# Mutating an antibody Fv against a Comamonas fimbrial protein

A leucine in a loop of the target, a fimbrial protein from Comamonas thiooxydans, touches both chains of the starting antibody. Nearby lie a short helix and a stretch of strands and loops rich in charged side chains. All structures and outcomes here come from computation, with no experiment behind them.

The target sequence: MPTCKLNTPLVPVSLDSISASDLMDNGKGPWKDFSLSLACAGGDIGTSTRMFVVFSDAQNPANRSTTLSLSEDSVAKNVGIEIQRENEELVSFGPESGEVNQWMVGEFGNEPVNIKLKARYTWTSLVQEPTPGSANADATFVISYK

The starting Fv: VH: DVQLQESGPSLVKPSQTLSLTCSVTGDGVTNLDISWIRKFPGNRLEYMGYVLSSGNTYYNPSLKSRISITRDTSKNQYYLDLNSVTTEDTATYYCANKNLRYWGQGTLVTVSA VL: DIVLTQSPATLSVTPGNSVSLSCRASQSINDKLHWYQQKSHESPRLLIKFASTLVSGIPSRFSGSGSGTDFTLSINSVETEDFGMYFCQQSYELPLTFGGGTKLEIK

Modelled complex:
């Protein structure tokens, strides 16, 4: 049965800066592309396995929404982060043990897998302004196979 | 730039469902937060509700259970359904972003027998 | 719901003169009041956000003031393209609400 590993232990994503005023006007920041690059091995020739992924909010492990929480040391308020899948659905966060909010990436064998994603800032309140400052966040992910 | 445009029938009979579409085009436009607003004859504006990028909705209590706001993320389209309309639902209907900064052009819907 | 009362309902002005439009909220809304212009057959256009912040691209002859319950939109030296309807809108709580409007017309 094939398994995959991330090519690096971390995937940093640097979103472009946006002013609080522009975030209010647009509601959303611009998308920034990123990907999870996985090396896969251990499968038999001519076979494939289904891969599933779940993302977890590191700051708030109970989060099941589509808005990633900012880290505790972030200064900005009323700002969060959204992650979009290649099919244009937003990632919903789930537990690290979990089948809740996991999605099927695809079938794979021993070839590399590249999970294409996008991230952006989002204004999280209708009535409270976003405030300026650092806006950092962390997510973890779990890969499972069937 | 983001552009919003409303479409749908201009005439609806009483007791039917009014159904409108907001089509969104431009750069970076997937999974937006969209509001619906209407303007009655006599220039009164009413906020109807929203759908967020998460899929969560808010409906103005004045519309009770008559309103439904939905979306199709693959089409970048957002939908307004208003059930059981009367002539008092005659208005120009707008879609806008969440904080009402950017508006569509509006579509007049007349409810008459 | 928060009620916004605009006055006067109609304001006639000769181009070149200055005007002030009033919006009064039924409760304090801090600075969460926004001003829109709507000309015939057009959608609303945001002029002022958060009581006094001029929106990018809006002429500097427009200004806003006030906080709490009483708000004013001022237009210095009114130009012919300024005639139309003006609405205030609050974002303090849901549902968002609008004033009844002031019609600015040529004298």
């Amino acid at each position: 049965m094939p398994t995959c590993k991330l090519n690096t232990p971390l995937v940093p994503v640097s979103l472009d800066s946006i002013s609080a005023s522009d975030l209010m006007d647009n509601g959303k920041g611009p998308w920034k592309d990123f990907s999870l690059s996985l090396a896969c091995a251990g499968g038999d020739i001519g076979t494939s396995t289904r891969m599933f992924v779940v993302f977890s909010d590191a700051q708030n492990p109970a989060n099941r929404s589509t808005t990633l929480s900012l880290s505790e040391d972030s200064v900005a308020k009323n700002v969060g982060i959204e992650i979009q899948r290649e099919n244009e659905e937003l990632v919903s966060f789930g537990p690290e043990s979990g089948e809740v909010n996991q999605w099927m990436v695809g079938e794979f064998g021993n070839e590399p897998v590249n999970i294409k994603l996008k991230a952006r800032y989002t204004w999280t309140s209708l009535v409270q302004e976003p405030t300026p400052g650092s806006a950092n966040a962390d997510a973890t992910f779990v890969i499972s196979y069937k | 730039d983001v552009q919003l445009q409303e479409s749908g029938p201009s005439l609806v009979k009483p007791s039917q469902t009014l159904s409108l579409t907001c089509s969104v085009t431009g750069d970076g436009v997937t999974n937006l937060d969209i509001s619906w607003i209407r303007k009655f004859p006599g220039n009164r504006l009413e906020y109807m509700g929203y759908v967020l990028s998460s899929g969560n909705t808010y409906y103005n209590p004045s519309l009770k259970s008559r309103i439904s706001i939905t979306r199709d993320t693959s089409k970048n389209q957002y939908y307004l359904d208003l059930n059981s309309v009367t002539t008092e639902d005659t208005a120009t209907y707008y879609c806008a972003n969440k904080n009402l900064r950017y508006w569509g052009q509006g579509t007049l819907v007349t409810v008459s027998a | 719901d928060i009620v916004l009362t605009q006055s006067p309902a109609t304001l006639s002005v000769t181009p070149g003169n200055s005007v002030s439009l009033s919006c009064r909220a039924s409760q304090s809304i801090n600075d969460k009041l926004h001003w829109y212009q709507q000309k015939s057959h057009e959608s609303p256009r945001l002029l002022i956000k958060f009581a006094s912040t001029l929106v990018s691209g809006i002429p500097s002859r427009f200004s806003g003031s006030g906080s709490g319950t009483d708000f004013t939109l001022s237009i210095n030296s009114v130009e012919t393209e300024d005639f139309g309807m003006y609405f205030c809108q609050q974002s303090y709580e849901l549902p968002l609400t609008f004033g009844g409007g002031t019609k600015l017309e040529i004298k």

Residues are numbered sequentially along each chain, so positions may differ from standard antibody numbering. Antibody residues are marked VH or VL, and each candidate is built from and compared with the best design so far.

1. The first candidate combines VH S53L and VH K98R. VH S53, in CDR-H2, hydrogen-bonds to the target's K28 and E82. VH K98, in CDR-H3, hydrogen-bonds to the backbone of the target's W123 and S125 and lies against W123 and L126. The pair is predicted to be very harmful and is dropped. No reliable binding pose emerges, so the new contacts are unknown. Leucine cannot replace a hydroxyl and arginine has a bulkier tip than lysine, so either could be responsible.

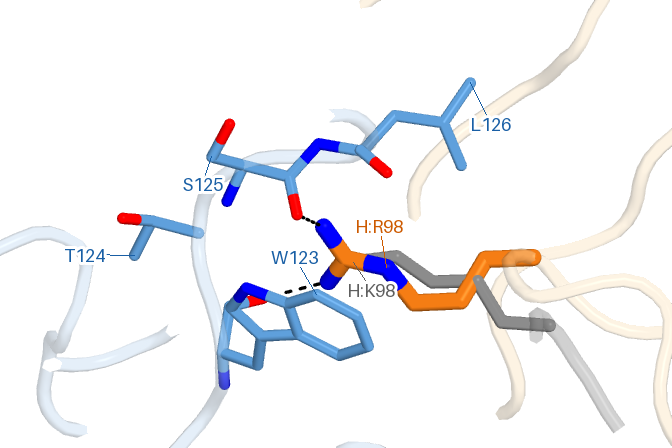
VH K98R beside the target's W123, T124, S125 and L126, with the old side chain in gray, the new one in orange and target residues in blue. Only one of the repeated predictions is pictured each time, with dashes for its possible hydrogen bonds; the description keeps to bonds found in a majority of the models.

2. Next come VH N31W and VH N99I. In CDR-H1, VH N31 hydrogen-bonds to the target's Q84 and the backbone of E88, rests on L90, and bonds to R120 through its own backbone. In CDR-H3, VH N99 bonds to the target's M24 backbone and touches W123. The changes are predicted to be harmless, but bring no gain and are not kept. The tryptophan retains all but the Q84 bond, while the isoleucine trades the M24 bond for contact with D25. Added packing may offset the lost bonds.

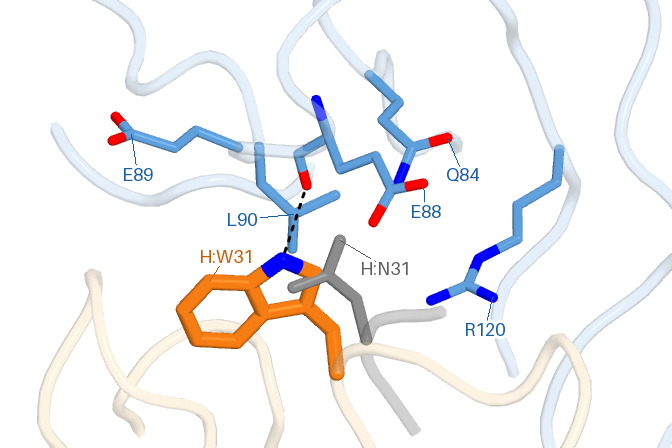
VH N31W with the target's Q84, E88, E89, L90 and R120.

3. VH V29Y changes a CDR-H1 residue with no steady target contact, while VL D31R replaces a CDR-L1 aspartate close to the target's E129. This candidate outperforms the start in silico, and both mutations carry forward. The tyrosine only grazes the target's N26 and the arginine only grazes E129, while the VH G28 backbone gains a hydrogen bond to the target's W31. Relief of repulsion between acids is a plausible cause, though neither mutation is tested alone.

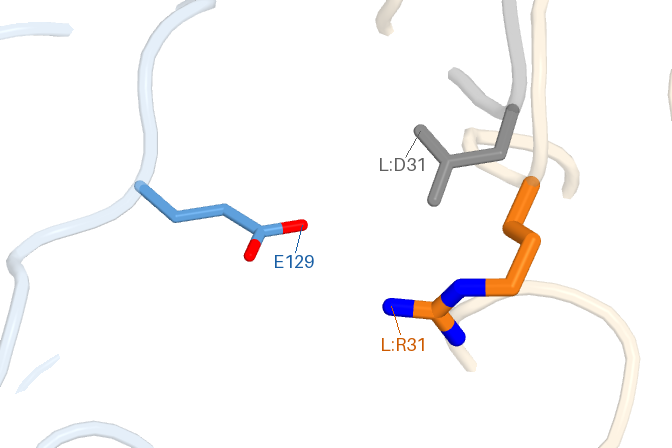
VL D31R with the target's E129.

4. VL S91T and VL Y92Q alter CDR-L3 neighbors that just brush the target's V127. In silico the result is about level, and neither is retained. Both new residues still skim V127, and the threonine also skims L126. Such light contacts probably contribute little.

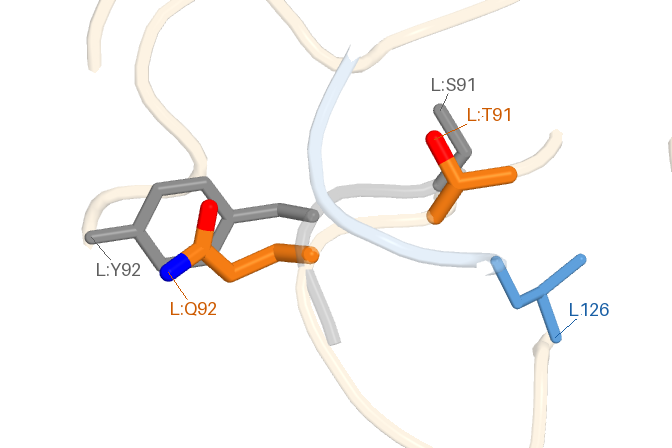
VL S91T and VL Y92Q with the target's L126.

5. VH N97Y replaces a CDR-H3 asparagine that hydrogen-bonds to the backbone of the target's D25. The candidate underperforms badly in silico and is discarded. The tyrosine finds no steady contact. VH K98 loses its bond to the target's W123 backbone and picks up N26, while CDR-H1 loses backbone bonds to the target's W31 and R120. A large ring in place of a compact amide appears to disturb both loops.

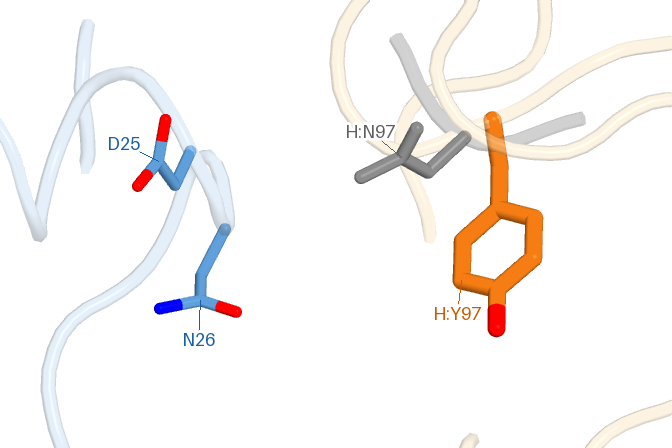
VH N97Y with the target's D25 and N26.

6. VH S53D changes the serine bonded to the target's K28 and E82, and VL Y92W changes the tyrosine at the edge of V127. Together they are predicted to be strongly harmful, and both are left behind. The aspartate forms salt bridges with the target's K28 and R120 and touches L90, but sits near the negative E82. The tryptophan still hardly reaches V127, and VH G28 loses its bond to the target's W31. Repulsion from E82 may outweigh the salt bridges, although the tryptophan could share the blame.

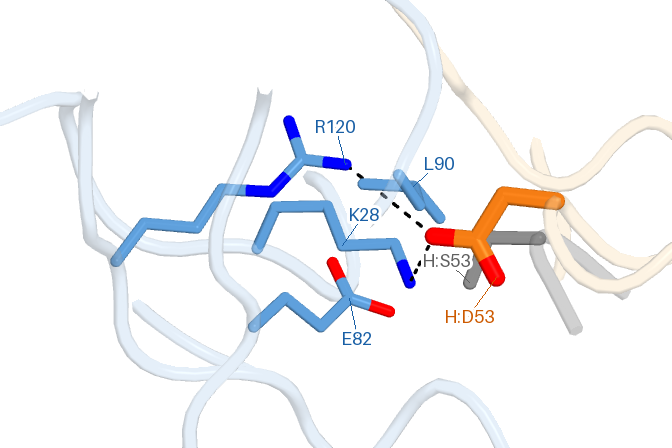
VH S53D with the target's K28, E82, L90 and R120.

7. VH N31L revisits the asparagine that engages the target's Q84, E88, L90 and R120. With it comes VL K49G, at a framework lysine that hydrogen-bonds to the target's S21 and forms a salt bridge with D25. This design underperforms in silico and is set aside. The leucine keeps only the L90 contact and the backbone bond to R120, the glycine makes no steady contact, and VH T30 loses its bond to Q84. Polar contacts disappear on both chains, and either loss could explain the decline.

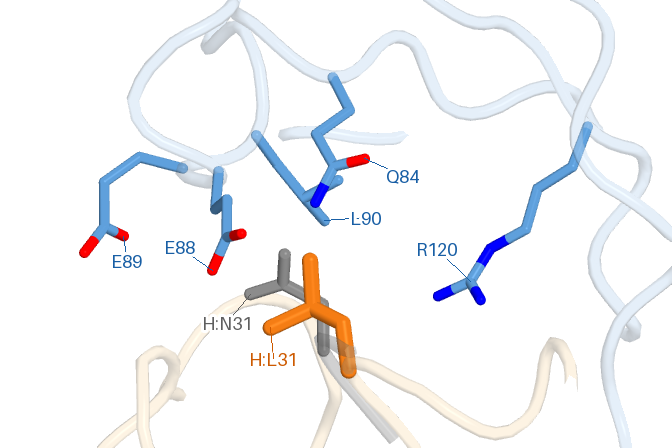
VH N31L with the target's Q84, E88, E89, L90 and R120.

8. VH N31I and VH N99V replace the asparagines that bond to the target's Q84 and E88, and to its M24, respectively. The prediction is that they are harmful, so neither stays. The isoleucine lies against the target's E89 and L90 and keeps the backbone bond to R120, while the valine touches only W123. VH Y102 gains a bond to the target's N26. Unlike the tryptophan of candidate 2, neither leucine nor isoleucine at VH 31 bonds to the E88 backbone. That may matter, though each comes with a second mutation.

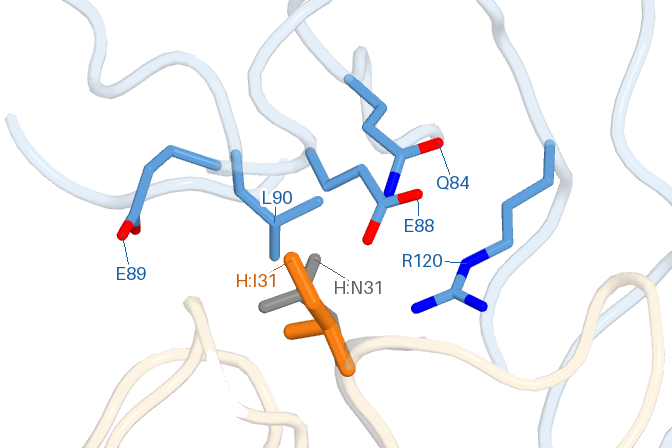
VH N31I with the target's Q84, E88, E89, L90 and R120.

9. VH N99S, on its own, shortens the residue that bonds to the target's M24 backbone and touches W123. It is predicted to be helpful and joins the best design so far. The serine gives up W123 but hydrogen-bonds to the backbone of both M24 and D25, and the bond from VH Y102 to N26 appears again. A small hydroxyl seems to suit this exposed backbone, which the isoleucine and valine side chains cannot bond to.

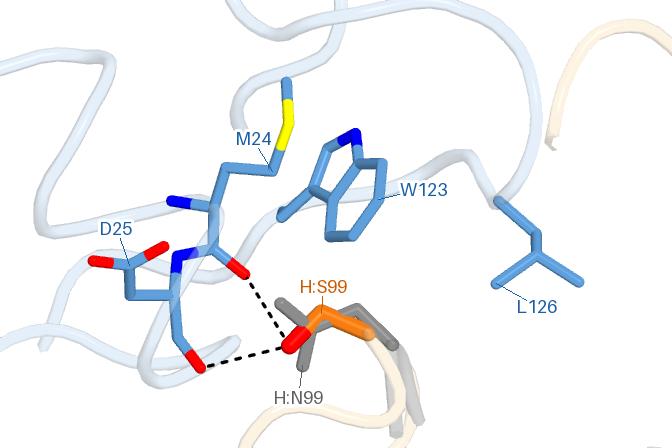
VH N99S with the target's M24, D25, W123 and L126.

10. VH N56S, in CDR-H2, and VL N30S, in CDR-L1, change residues with no steady hold on the target. They are predicted to be harmless and are not adopted. The serines make no steady contact either, which likely explains the lack of change.

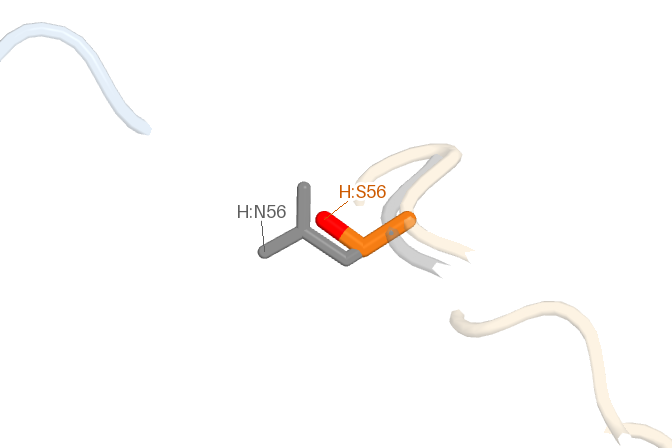
VH N56S, with no target residue close enough to be drawn.

11. VL S52N changes a CDR-L2 serine without a steady contact, and VL S91T returns to the serine beside the target's V127. The candidate roughly ties in silico, so the best design so far stands. The asparagine finds no partner, and the threonine again just brushes L126 and V127, apparently too lightly to matter.

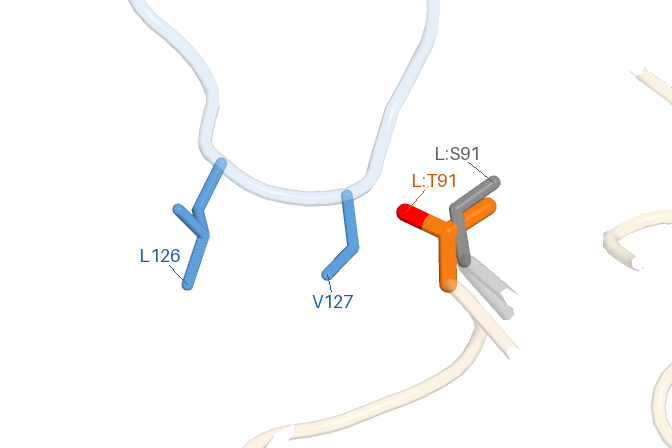
VL S91T with the target's L126 and V127.

12. VH G28M replaces the glycine whose backbone bonds to the target's W31. VH K98V replaces the lysine that engages the target's W123, S125 and L126. The combination is predicted to be harmful and goes no further. The methionine merely grazes W31, although VH T30 gains a bond to it. The valine keeps only L126, and VL L94 loses contact with that leucine. Valine lacks lysine's reach and amino group, a likely cost, but the glycine's loss may also count.

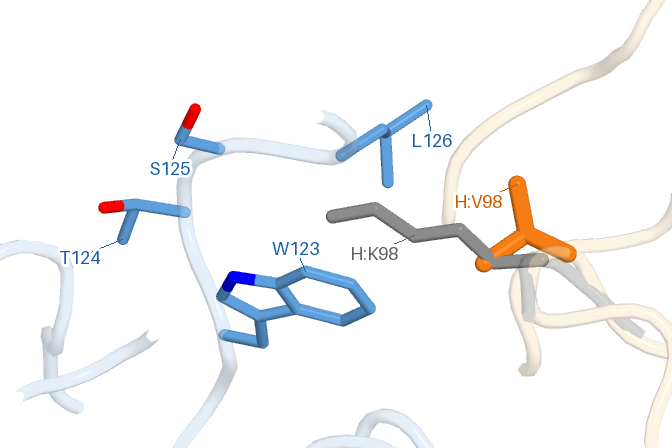
VH K98V with the target's W123, T124, S125 and L126.

13. VH Y50P removes a CDR-H2 ring that rests on the target's L126, and VL S91T again changes the serine bordering V127. In silico this outperforms the best design so far, and both mutations are kept. The proline has only slight contact with L126, and the threonine with V127. However, VH L52 now packs against L126, VL L94 against V127, and VH S99 against D25. Losing the ring may let these neighbors settle closer. VL S91T appears in earlier neutral candidates, which points toward the proline without proving it.

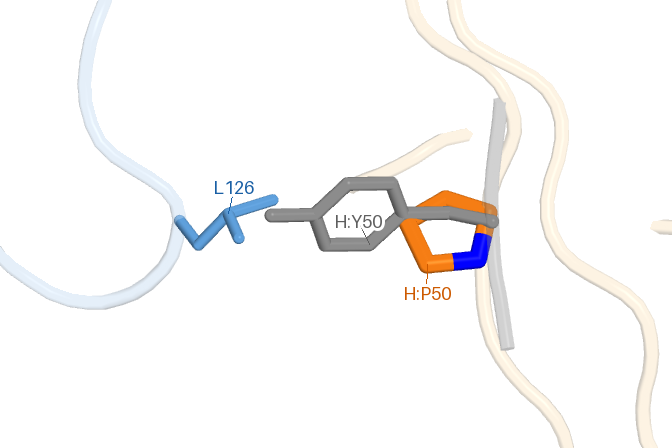
VH Y50P with the target's L126.

14. VL L94E puts a charge on a CDR-L3 position that packs against the target's L126 and V127. It is predicted to be harmless, with no gain, and is not kept. The glutamate retains L126 and loses V127, while VH Y58 picks up contact with L126, perhaps compensating.

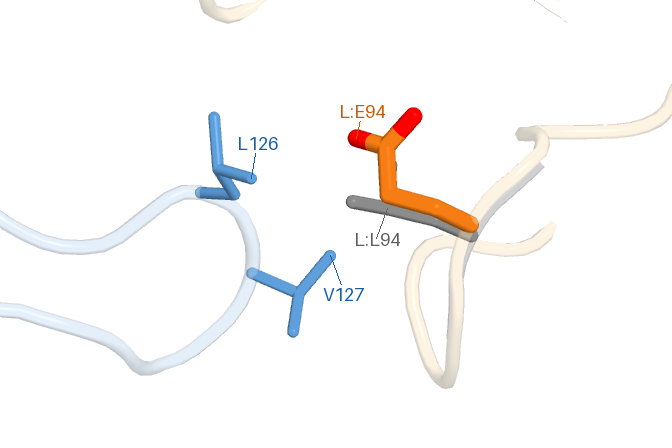
VL L94E with the target's L126 and V127.

The best design overall is candidate 13, carrying VH V29Y, Y50P and N99S with VL D31R and S91T. It outperforms the start by a wide margin in silico, and its interface is predicted with confidence.

Its sequence: VH: DVQLQESGPSLVKPSQTLSLTCSVTGDGYTNLDISWIRKFPGNRLEYMGPVLSSGNTYYNPSLKSRISITRDTSKNQYYLDLNSVTTEDTATYYCANKSLRYWGQGTLVTVSA VL: DIVLTQSPATLSVTPGNSVSLSCRASQSINRKLHWYQQKSHESPRLLIKFASTLVSGIPSRFSGSGSGTDFTLSINSVETEDFGMYFCQQTYELPLTFGGGTKLEIK

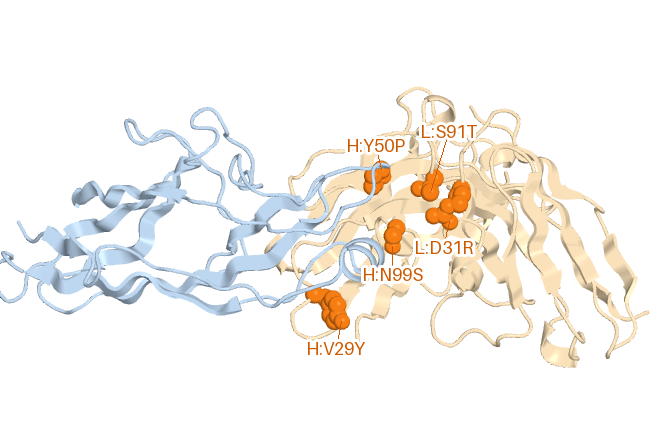
The final complex, with the target in pale blue, the antibody in pale orange and side chains that differ from the start as orange spheres.

For this target, the predictions favor compact polar side chains facing the backbone of its M24 and D25: asparagine at VH 97 and serine at VH 99. They favor keeping VH K98 to reach the target's W123 and S125 backbone, and VL K49 to meet S21 and D25. VH G28, T30 and N31 supply hydrogen bonds across the target's W31, Q84, E88 and R120. Neutral VH S53 sits between the target's oppositely charged K28 and E82, with VH D33 also pairing with K28.

Around the target's L126 and V127, the models favor nonpolar packing from VH L52 and VL L94, though the latter tolerates glutamate and VH 50 needs no aromatic ring. VL F50 covers the target's M24 and E129. The clearest thing to avoid is a bulky ring at VH 97. On the weaker evidence of paired mutations, the predictions also disfavor an acid near the target's E82 or E129, and aliphatic replacements for the hydrogen-bonding side chains at VH 31, 53 and 98.